Sequential variants of a nanobody against a DUF2147 domain-containing protein

The target is the DUF2147 domain-containing protein from Candidatus Opimibacter skivensis; the sequence shown may be one domain of it.

Target sequence: MKTLLSTLIFFLMGLTSIYPQDYSLVGTWQGTKDGETGKFIFDKKGYAIMDQGGEKIGGKKYIAQGMTLKVIYDVNPTTDPKTIDFIIKKVDDDTEITRMVGIYKFVNEKTLILNLNTLDKVRPRKFDPHGEDQIVLSKIR

Starting nanobody, numbered sequentially along the chain as shown: EVQLVESGGGLVQTGDSLRLSCAASGSTKDFSHMAWFRQAPGKQRELVARVSLKGRTKYADFAKVRFTISRDTAKQTVYLQMSSLRPEDTAVYYCAVLLNYLIYWGQGTQVTVSS

Predicted starting complex, target first:
Amino acid sequence: MKTLLSTLIFFLMGLTSIYPQDYSLVGTWQGTKDGETGKFIFDKKGYAIMDQGGEKIGGKKYIAQGMTLKVIYDVNPTTDPKTIDFIIKKVDDDTEITRMVGIYKFVNEKTLILNLNTLDKVRPRKFDPHGEDQIVLSKIR
Amino acid sequence: EVQLVESGGGLVQTGDSLRLSCAASGSTKDFSHMAWFRQAPGKQRELVARVSLKGRTKYADFAKVRFTISRDTAKQTVYLQMSSLRPEDTAVYYCAVLLNYLIYWGQGTQVTVSS
């Protein structure tokens, strides 16, 4: 009598703990902030491309500021909030030039909220719908 | 190439005000963000304030009350009005701009605040 009820409660609690949603960042994401449209492109190999107005920065090889560079994205999906870094490195010796630090969450498979500090290395602690650094992104590919 | 020229630094006394200016050139596009950073001797460079193209601002905690950032987009110029200066504000102050997700830095201007 009481044993069956206790087993059911434990099973239901275990079931809810087994059901995480773990959507993929891989793809092309588009958003608009302050009237300007931008894209983030994440590939399966860990490279990121950032695109605003048709000008692209990143991927596995690009030239900027007299250097041959790459942009790697690195995530920790086990933290709350989940973290993402965009790391700009030299291609030839893997030297890190700079990084942008942020947090992300999925609203659903096709909607991503990204909060990214581009000018300093202080990771955001929370999402702020009114914050300058927050962008809502829709998956377009 | 983007070039940044800071001006307005100098030697001042505790309690004084200073206005820093930074003129940017070498881009036909507006910068999404313009900013001031500072670096005191033996410390890492730290954000003081930034301003977006739409005029939204962000300040470091130490700057929130005493410093004001502004920009003149037509002149491609960013300003830092510093009030009630203290000896701990002594640093090299750097202008920075963000264009296409790249940060461009000025050479810096020295601010020295004496007692």
């Amino acid at each position: 009598m009481k044993t069956l009820l206790s087993t059911l409660i434990f099973f239901l609690m275990g079931l809810t703990s087994i059901y995480p949603q773990d959507y993929s960042l891989v793809g092309t994401w588009q958003g608009t902030k302050d009237g300007e449209t931008g894209k983030f492109i994440f590939d399966k190999k860990g490279y990121a491309i950032m695109d605003q107005g048709g000008e692209k920065i990143g991927g596995k090889k690009y030239i900027a500021q007299g250097m041959t560079l790459k942009v790697i994205y690195d995530v920790n999906p086990t933290t709350d909030p989940k973290t993402i870094d965009f790391i700009i490195k030299k291609v030839d010796d893997d030297t890190e030039i700079t990084r942008m630090v942020g947090i992300y969450k999925f609203v659903n498979e096709k909607t991503l909220i990204l909060n990214l500090n581009t000018l300093d290395k202080v990771r955001p602690r929370k999402f702020d719908p009114h914050g300058e650094d927050q962008i809502v992104l829709s998956k377009i590919r | 190439e983007v070039q940044l020229v800071e001006s307005g630094g100098g030697l001042v006394q505790t309690g004084d005000s200073l206005r820093l200016s930074c003129a940017a050139s070498g881009s036909t596009k507006d910068f999404s963000h313009m900013a001031w950073f500072r670096q005191a001797p033996g410390k890492q460079r730290e954000l003081v304030a930034r301003v977006s193209l739409k005029g939204r601002t962000k300040y470091a905690d130490f700057a929130k009350v005493r410093f004001t950032i502004s920009r003149d987009t037509a002149k491609q110029t960013v300003y830092l009005q510093m009030s009630s200066l203290r000896p701990e504000d002594t640093a090299v102050y750097y202008c920075a701009v963000l264009l296409n997700y790249l940060i461009y830095w000025g050479q810096g201007t020295q601010v020295t605040v004496s007692s």

All structures here are models, and every binding effect is a prediction scored from those modelled interfaces, not a measurement.

1. The first variant carries H33D, in CDR1. Under H33D, the interface with the target is predicted to become neither stronger nor weaker. In the starting design, H33 packs against the target's L119 and hydrogen-bonds to its E132, both in loops. D33 keeps the L119 contact but loses the bond to E132, as might be expected when an acid faces an acid. That loss appears to cost little, and the starting design remains the running best.

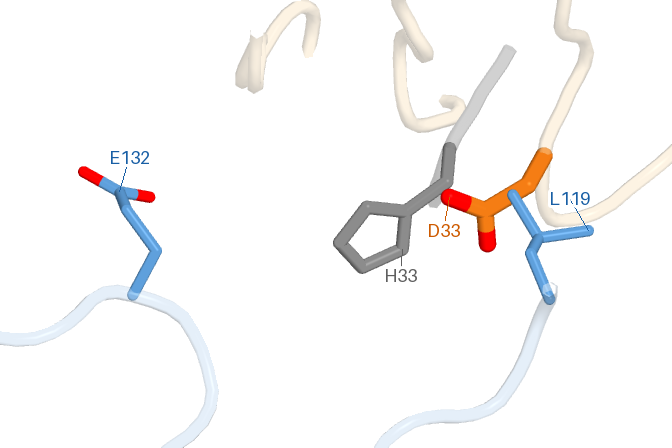
Close-up of H33D, with the old side chain in gray, the new one in orange and the target's L119 and E132 in blue. Each close-up shows one of several predicted models, with close polar atoms joined by dashes; some don't hold up in repeat predictions, and the text doesn't count them.

2. The next mutation is N100I, in CDR3. For binding to the target, N100I is predicted to be neutral. N100 hydrogen-bonds to the target's E55 and packs on I57, both on strands; I100 packs on Q52 and E55 instead. Elsewhere, the binder's K58 gains a salt bridge with D120 and Y101 reaches F40, while R56 loses its salt bridge with D34. These gains and losses may offset one another. The starting design stays in place.

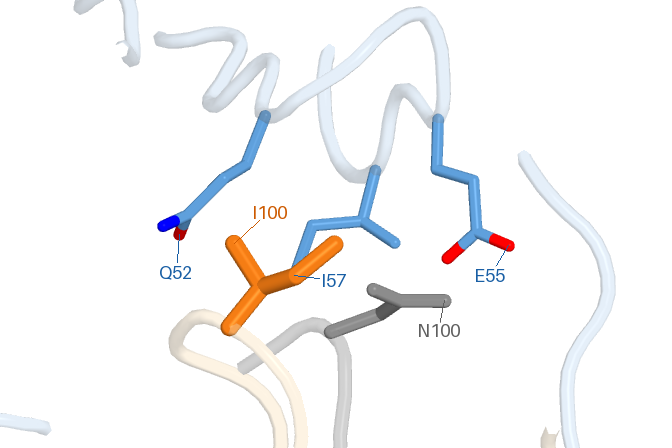
Close-up of N100I with the target's Q52, E55 and I57.

3. This variant combines R50E in CDR2 with L98F and Y104L in CDR3. The R50E/L98F/Y104L variant is predicted to bind the target less avidly than the running best. Before the change, R50 packs on the target's L119 and forms a salt bridge with D133, L98 packs on T118, and Y104 lightly touches Q65. The model does not settle the variant in a dependable position, so no new contacts can be described. Reversing the charge opposite D133 is a plausible contributor, but the three mutations are not separated. None is kept.

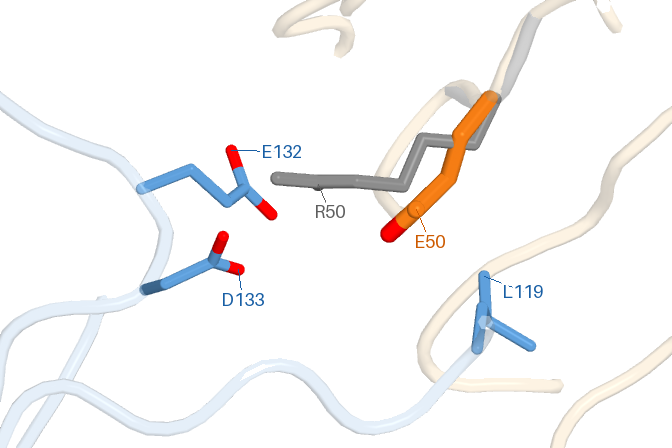
Close-up of R50E, laid onto the earlier design's pose, with the target's L119, E132 and D133.

4. Here the mutation is Y101K, in CDR3. In the Y101K variant, the binder's hold on the target is predicted to be weaker. Y101 packs on the target's M50 and I57, two apolar strand residues. No reliable placement emerges for K101. A charged lysine probably suits this apolar surface less well than an aromatic ring. Y101 is retained in the running best.

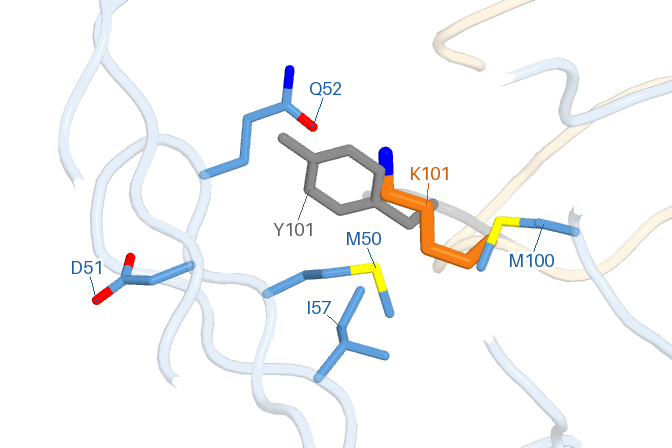
Close-up of Y101K with the target's M50, D51, Q52, I57 and M100.

5. Three mutations come together in this variant: L53R and R56N in CDR2, and N100L in CDR3. Under L53R/R56N/N100L, the interface with the target is predicted to become neither stronger nor weaker. L53 has no steady contact, whereas R53 forms a salt bridge with the target's D34. R56 gives up its own salt bridge with D34, and N56 hydrogen-bonds to E132. L100 packs on Q52 and bonds to it through its backbone. The whole pose shifts, and the salt bridges from K29 to E55 and from R50 to D133 disappear. New ionic contacts may compensate for lost ones, though the separate effects are unresolved. The starting design is still the running best.

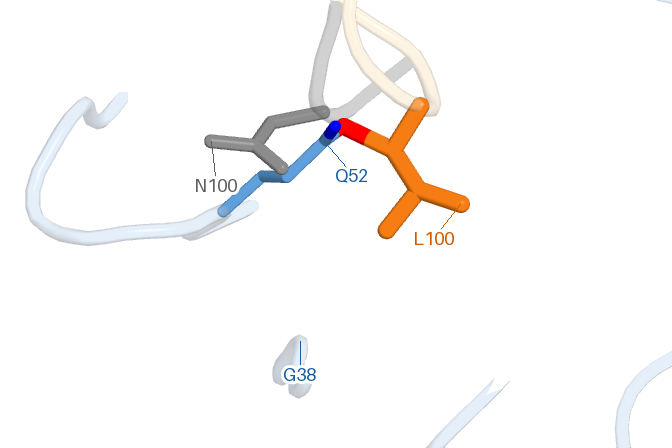
Close-up of N100L, with the old binder laid onto the new pose and the target's G38 and Q52 shown.

6. This variant joins H33D in CDR1, L53K in CDR2 and N100D in CDR3. For binding to the target, H33D/L53K/N100D is predicted to be beneficial. D33 again packs on the target's L119 without the bond to E132, and K53 comes only marginally near E36. D100 still packs on I57 and gains a backbone hydrogen bond to Y62, although its charge lies close to that of E55. Nearby, K54 gains a salt bridge with E36, and Y101 adds packing on V71 and a bond to the backbone of M50. H33D alone is predicted to be neutral in the starting design, so the gain may come from the other two mutations or from the combination. All three are carried forward.

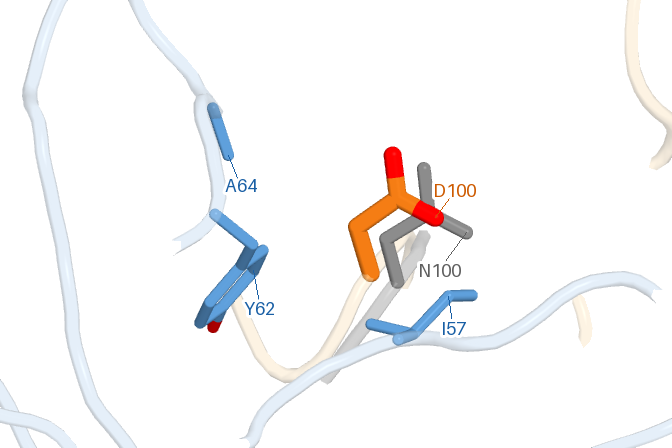
Close-up of N100D, with the old binder laid onto the new pose and the target's I57, Y62 and A64 shown.

7. The mutations R50K, S52D and K58L all fall in CDR2. The R50K/S52D/K58L variant is predicted to bind the target less avidly than the running best. R50 and K58 both form salt bridges with the target's D133, and R50 also packs on L119; S52 has no steady contact. The model gives no trustworthy new placement. K58L removes a positive charge and S52D adds a negative one beside an acidic region, which may both be unfavorable, but the variant cannot apportion the effect. The running best is unchanged.

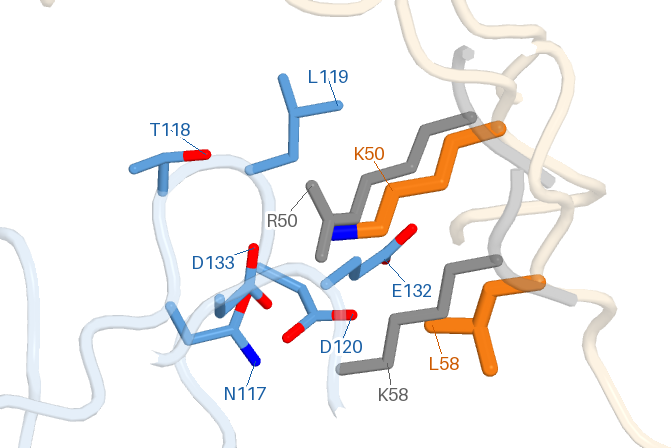
Close-up of R50K and K58L with the target's N117, T118, L119, D120, E132 and D133.

8. L102A shortens a CDR3 side chain. In the L102A variant, the binder's hold on the target is predicted to be much weaker. L102 packs on the target's Q65 and L69, and the model offers no dependable pose for A102. Alanine is probably too small to replace the apolar contact that leucine provides. L102 is kept.

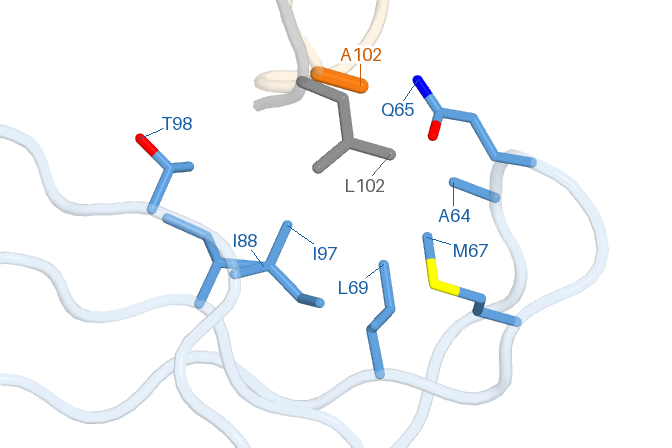
Close-up of L102A, laid onto the earlier design's pose, with the target's A64, Q65, M67, L69, I88, I97 and T98.

9. Y101W exchanges one CDR3 aromatic for a larger one. Under Y101W, the interface with the target is predicted to become stronger. Y101 already packs on the target's M50, I57, G58, V71, I88 and M100. W101 keeps all of these except G58, adds Y62 and F86, and hydrogen-bonds to the backbone of I57 instead of that of M50. The larger aromatic surface probably suits this broad apolar patch. Elsewhere, D33 gains a hydrogen bond to T118 and L98 packs on M100. W101 joins the running best.

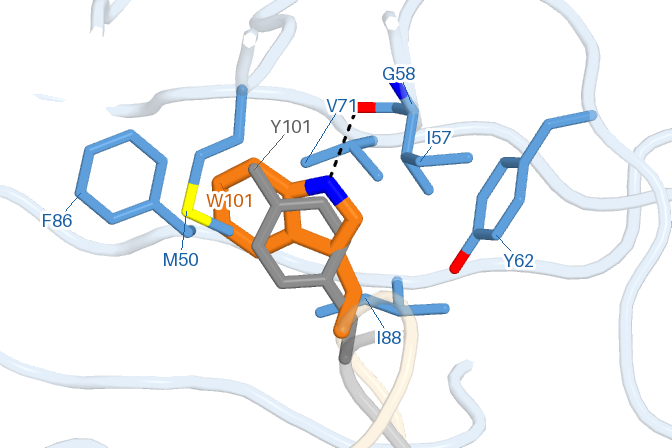
Close-up of Y101W with the target's M50, I57, G58, Y62, V71, F86 and I88.

10. D33M returns to CDR1. For binding to the target, D33M is predicted to be neutral. D33 hydrogen-bonds to the target's T118 and packs on L119; M33 retains only the L119 packing. R56 gains a salt bridge with E132, while L102 loses its contact with A64. Apolar packing on L119 may be enough at this position. D33 remains.

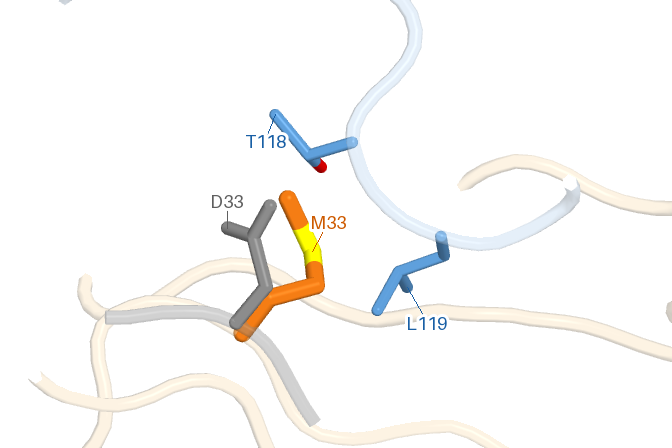
Close-up of D33M with the target's T118 and L119.

11. T57H lies in CDR2. The T57H variant is predicted to bind the target about as well as the running best. Both T57 and H57 make only marginal contact with the target's E132, which fits the small effect. R56 gains a salt bridge with E132, and the binder's L47 loses its packing on D120. T57 is retained.

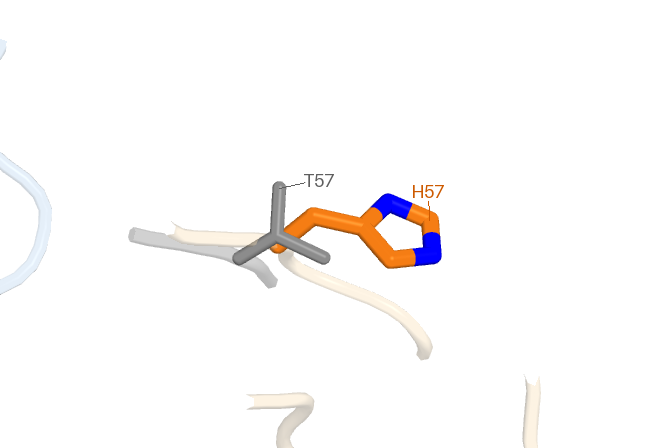
Close-up of T57H, with no target residue close enough to be drawn.

12. K54R also lies in CDR2. In the K54R variant, the binder's hold on the target is predicted to be unchanged. K54 packs on the target's D34 and E36. R54 keeps both contacts and adds a salt bridge with E36 and a hydrogen bond to the backbone of D34. Since both side chains are positively charged, either may suit this acidic pair; the extra contacts bring no predicted gain. K54 stays.

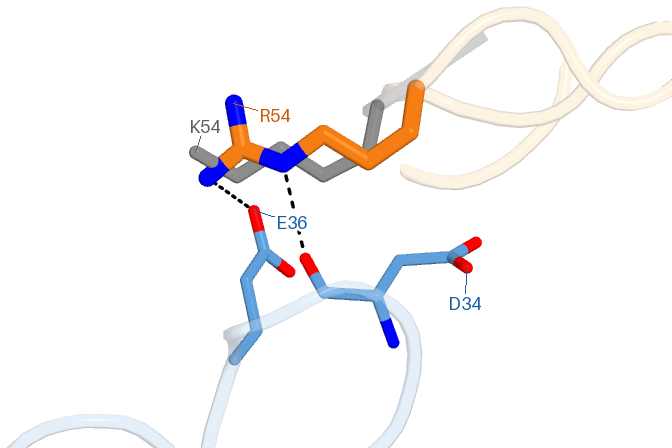
Close-up of K54R with the target's D34 and E36.

13. L102V is a modest reduction in size in CDR3. Under L102V, the interface with the target is predicted to become stronger. L102 packs on the target's A64, Q65 and L69, whereas V102 packs on I97. At the binder's N-terminus, E1 and V2 gain backbone hydrogen bonds to Q65, and V2 also packs there; K29 loses its packing on E55. Valine may retain enough apolar bulk while fitting differently, but the contacts only partly explain the gain. V102 is carried forward.

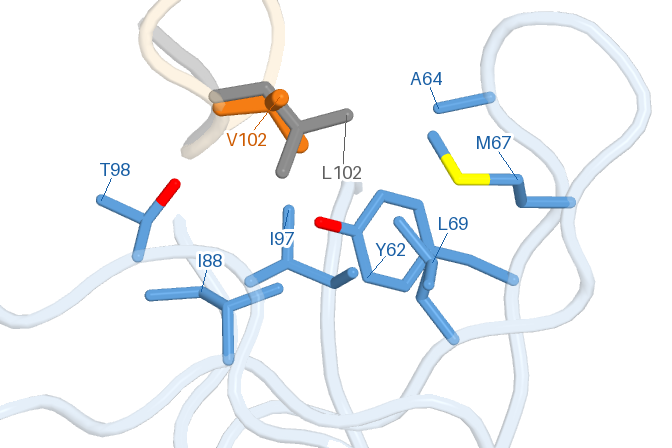
Close-up of L102V with the target's Y62, A64, M67, L69, I88, I97 and T98.

14. W101Y restores the original CDR3 tyrosine within the running best. For binding to the target, W101Y is predicted to be strongly detrimental. Y101 still packs on the target's M50, I57, V71, I88 and M100, but loses F40, Y62, F86 and the bond to the backbone of I57. Backbone bonds from E1 to Q65 and from I103 to T98 also vanish. The smaller ring probably covers less of the apolar patch. W101 is kept.

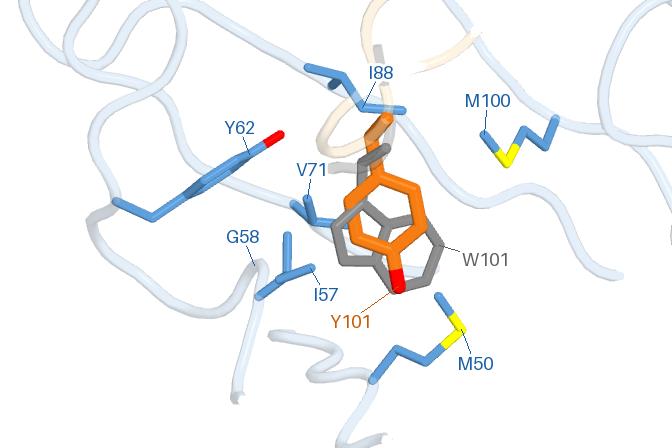
Close-up of W101Y with the target's M50, I57, G58, Y62, V71, I88 and M100.

15. K29E in CDR1 is combined with D100Q and W101Y in CDR3. The K29E/D100Q/W101Y variant is predicted to bind the target far less avidly than the running best. K29 forms a salt bridge with the target's E55, while E29 places like charge beside it. Q100 keeps the packing on I57 and the backbone bond to Y62. Y101 again loses part of the tryptophan's contacts. W101Y alone is already predicted to be strongly detrimental, so the contributions of the other two remain unknown. The running best stands.

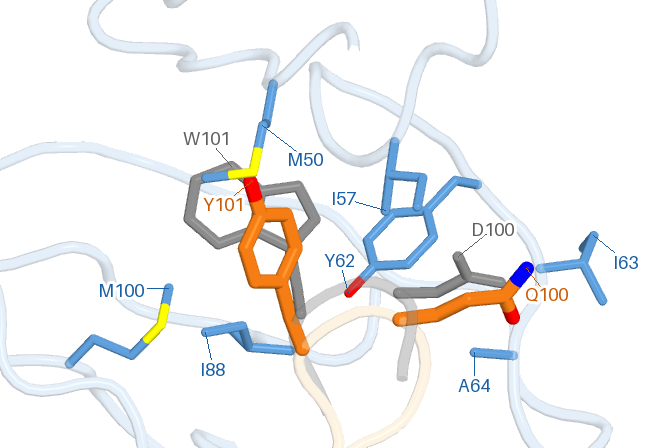
Close-up of W101Y and D100Q with the target's M50, I57, Y62, I63, A64, I88 and M100.

16. L98F enlarges an apolar CDR3 side chain. In the L98F variant, the binder's hold on the target is predicted to be weaker. L98 packs on the target's M100 and T118; F98 keeps both and adds L119. W101 also gains contacts with A48 and I49, but E1 and V2 lose theirs with Q65. The local contacts do not explain the decline, though the larger ring may disturb the surrounding fit. L98 is retained.

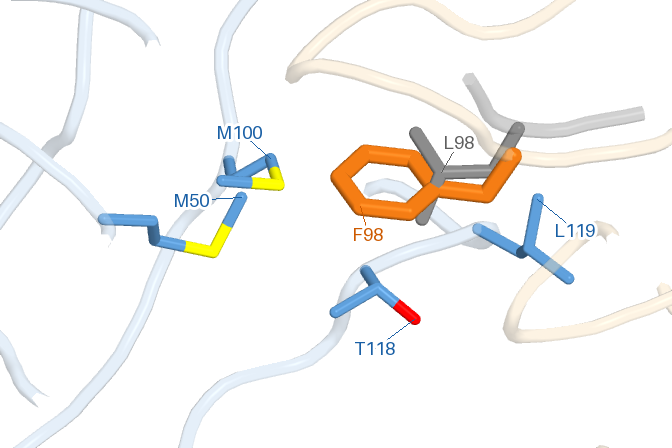
Close-up of L98F with the target's M50, M100, T118 and L119.

17. Y104G removes a CDR3 side chain. Under Y104G, the interface with the target is predicted to become weaker. Y104 packs on the target's Q65, and G104 has no steady contact. V102 gains packing on Q65, but the backbone bonds from E1 to Q65 and from I103 to T98 are lost. Without a side chain, glycine probably cannot replace the tyrosine's packing. Y104 remains.

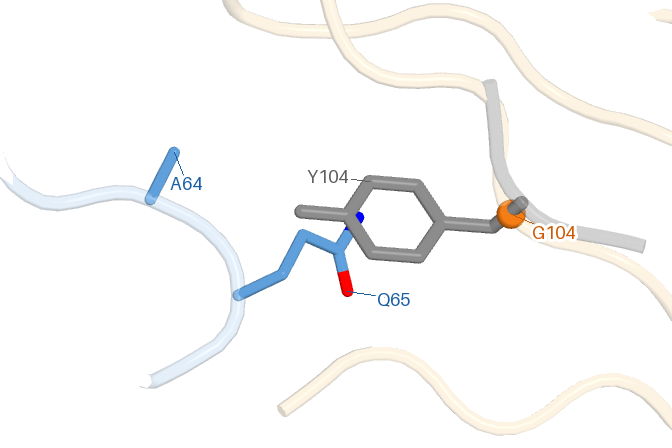
Close-up of Y104G with the target's A64 and Q65.

18. R56K is a like-charged exchange in CDR2. For binding to the target, R56K is predicted to be neutral. R56 packs on the target's D34 and E132 and forms salt bridges with both; K56 keeps the packing but not the salt bridges. Retained packing and positive charge may be sufficient here. R56 stays.

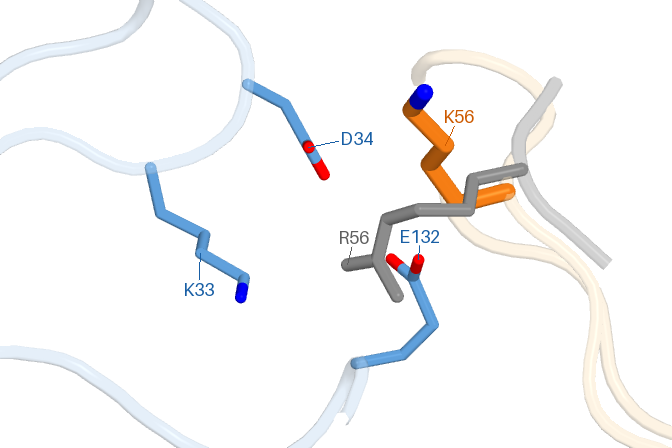
Close-up of R56K with the target's K33, D34 and E132.

The overall best is therefore the variant from trial 13, which carries H33D/L53K/N100D/Y101W/L102V relative to the start. It is predicted to bind far more strongly than the starting design, although its modelled interface is only moderately confident.

Final sequence: EVQLVESGGGLVQTGDSLRLSCAASGSTKDFSDMAWFRQAPGKQRELVARVSKKGRTKYADFAKVRFTISRDTAKQTVYLQMSSLRPEDTAVYYCAVLLDWVIYWGQGTQVTVSS

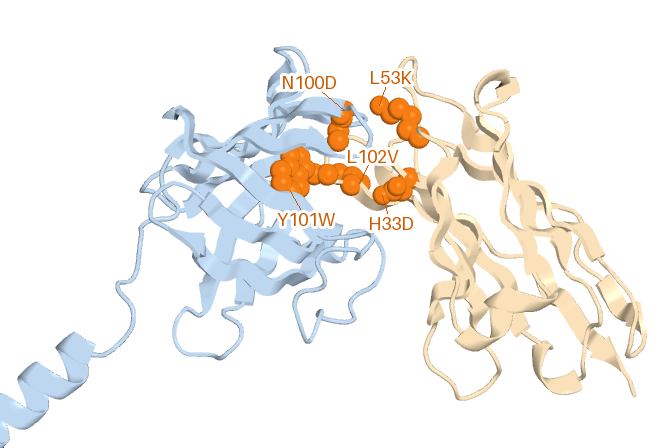
The whole final complex, with the target in pale blue, the binder in pale orange and the side chains that differ from the start as orange spheres.

What this target wants from a binder, according to the predictions, is first a large aromatic side chain at position 101. There W101 covers an apolar patch including M50, I57, V71, I88 and M100; tyrosine is less favored and lysine unsuitable. Position 102 favors a mid-sized apolar residue, with valine preferred to leucine and alanine to be avoided. L98 is preferred to phenylalanine, and Y104 to glycine.

Around the acidic residues D34, E36, E132 and D133, the predictions favor positive charge in CDR2, but with some latitude. Lysine and arginine appear interchangeable at 54 and at 56. R50 and K58 are best kept, although their replacements were tested only in combinations. Position 33 tolerates histidine, aspartate or methionine, all of which pack on L119. The benefit of K53 and D100 is uncertain, because they entered together with D33, and the preference for K29 over glutamate is likewise unproven in isolation.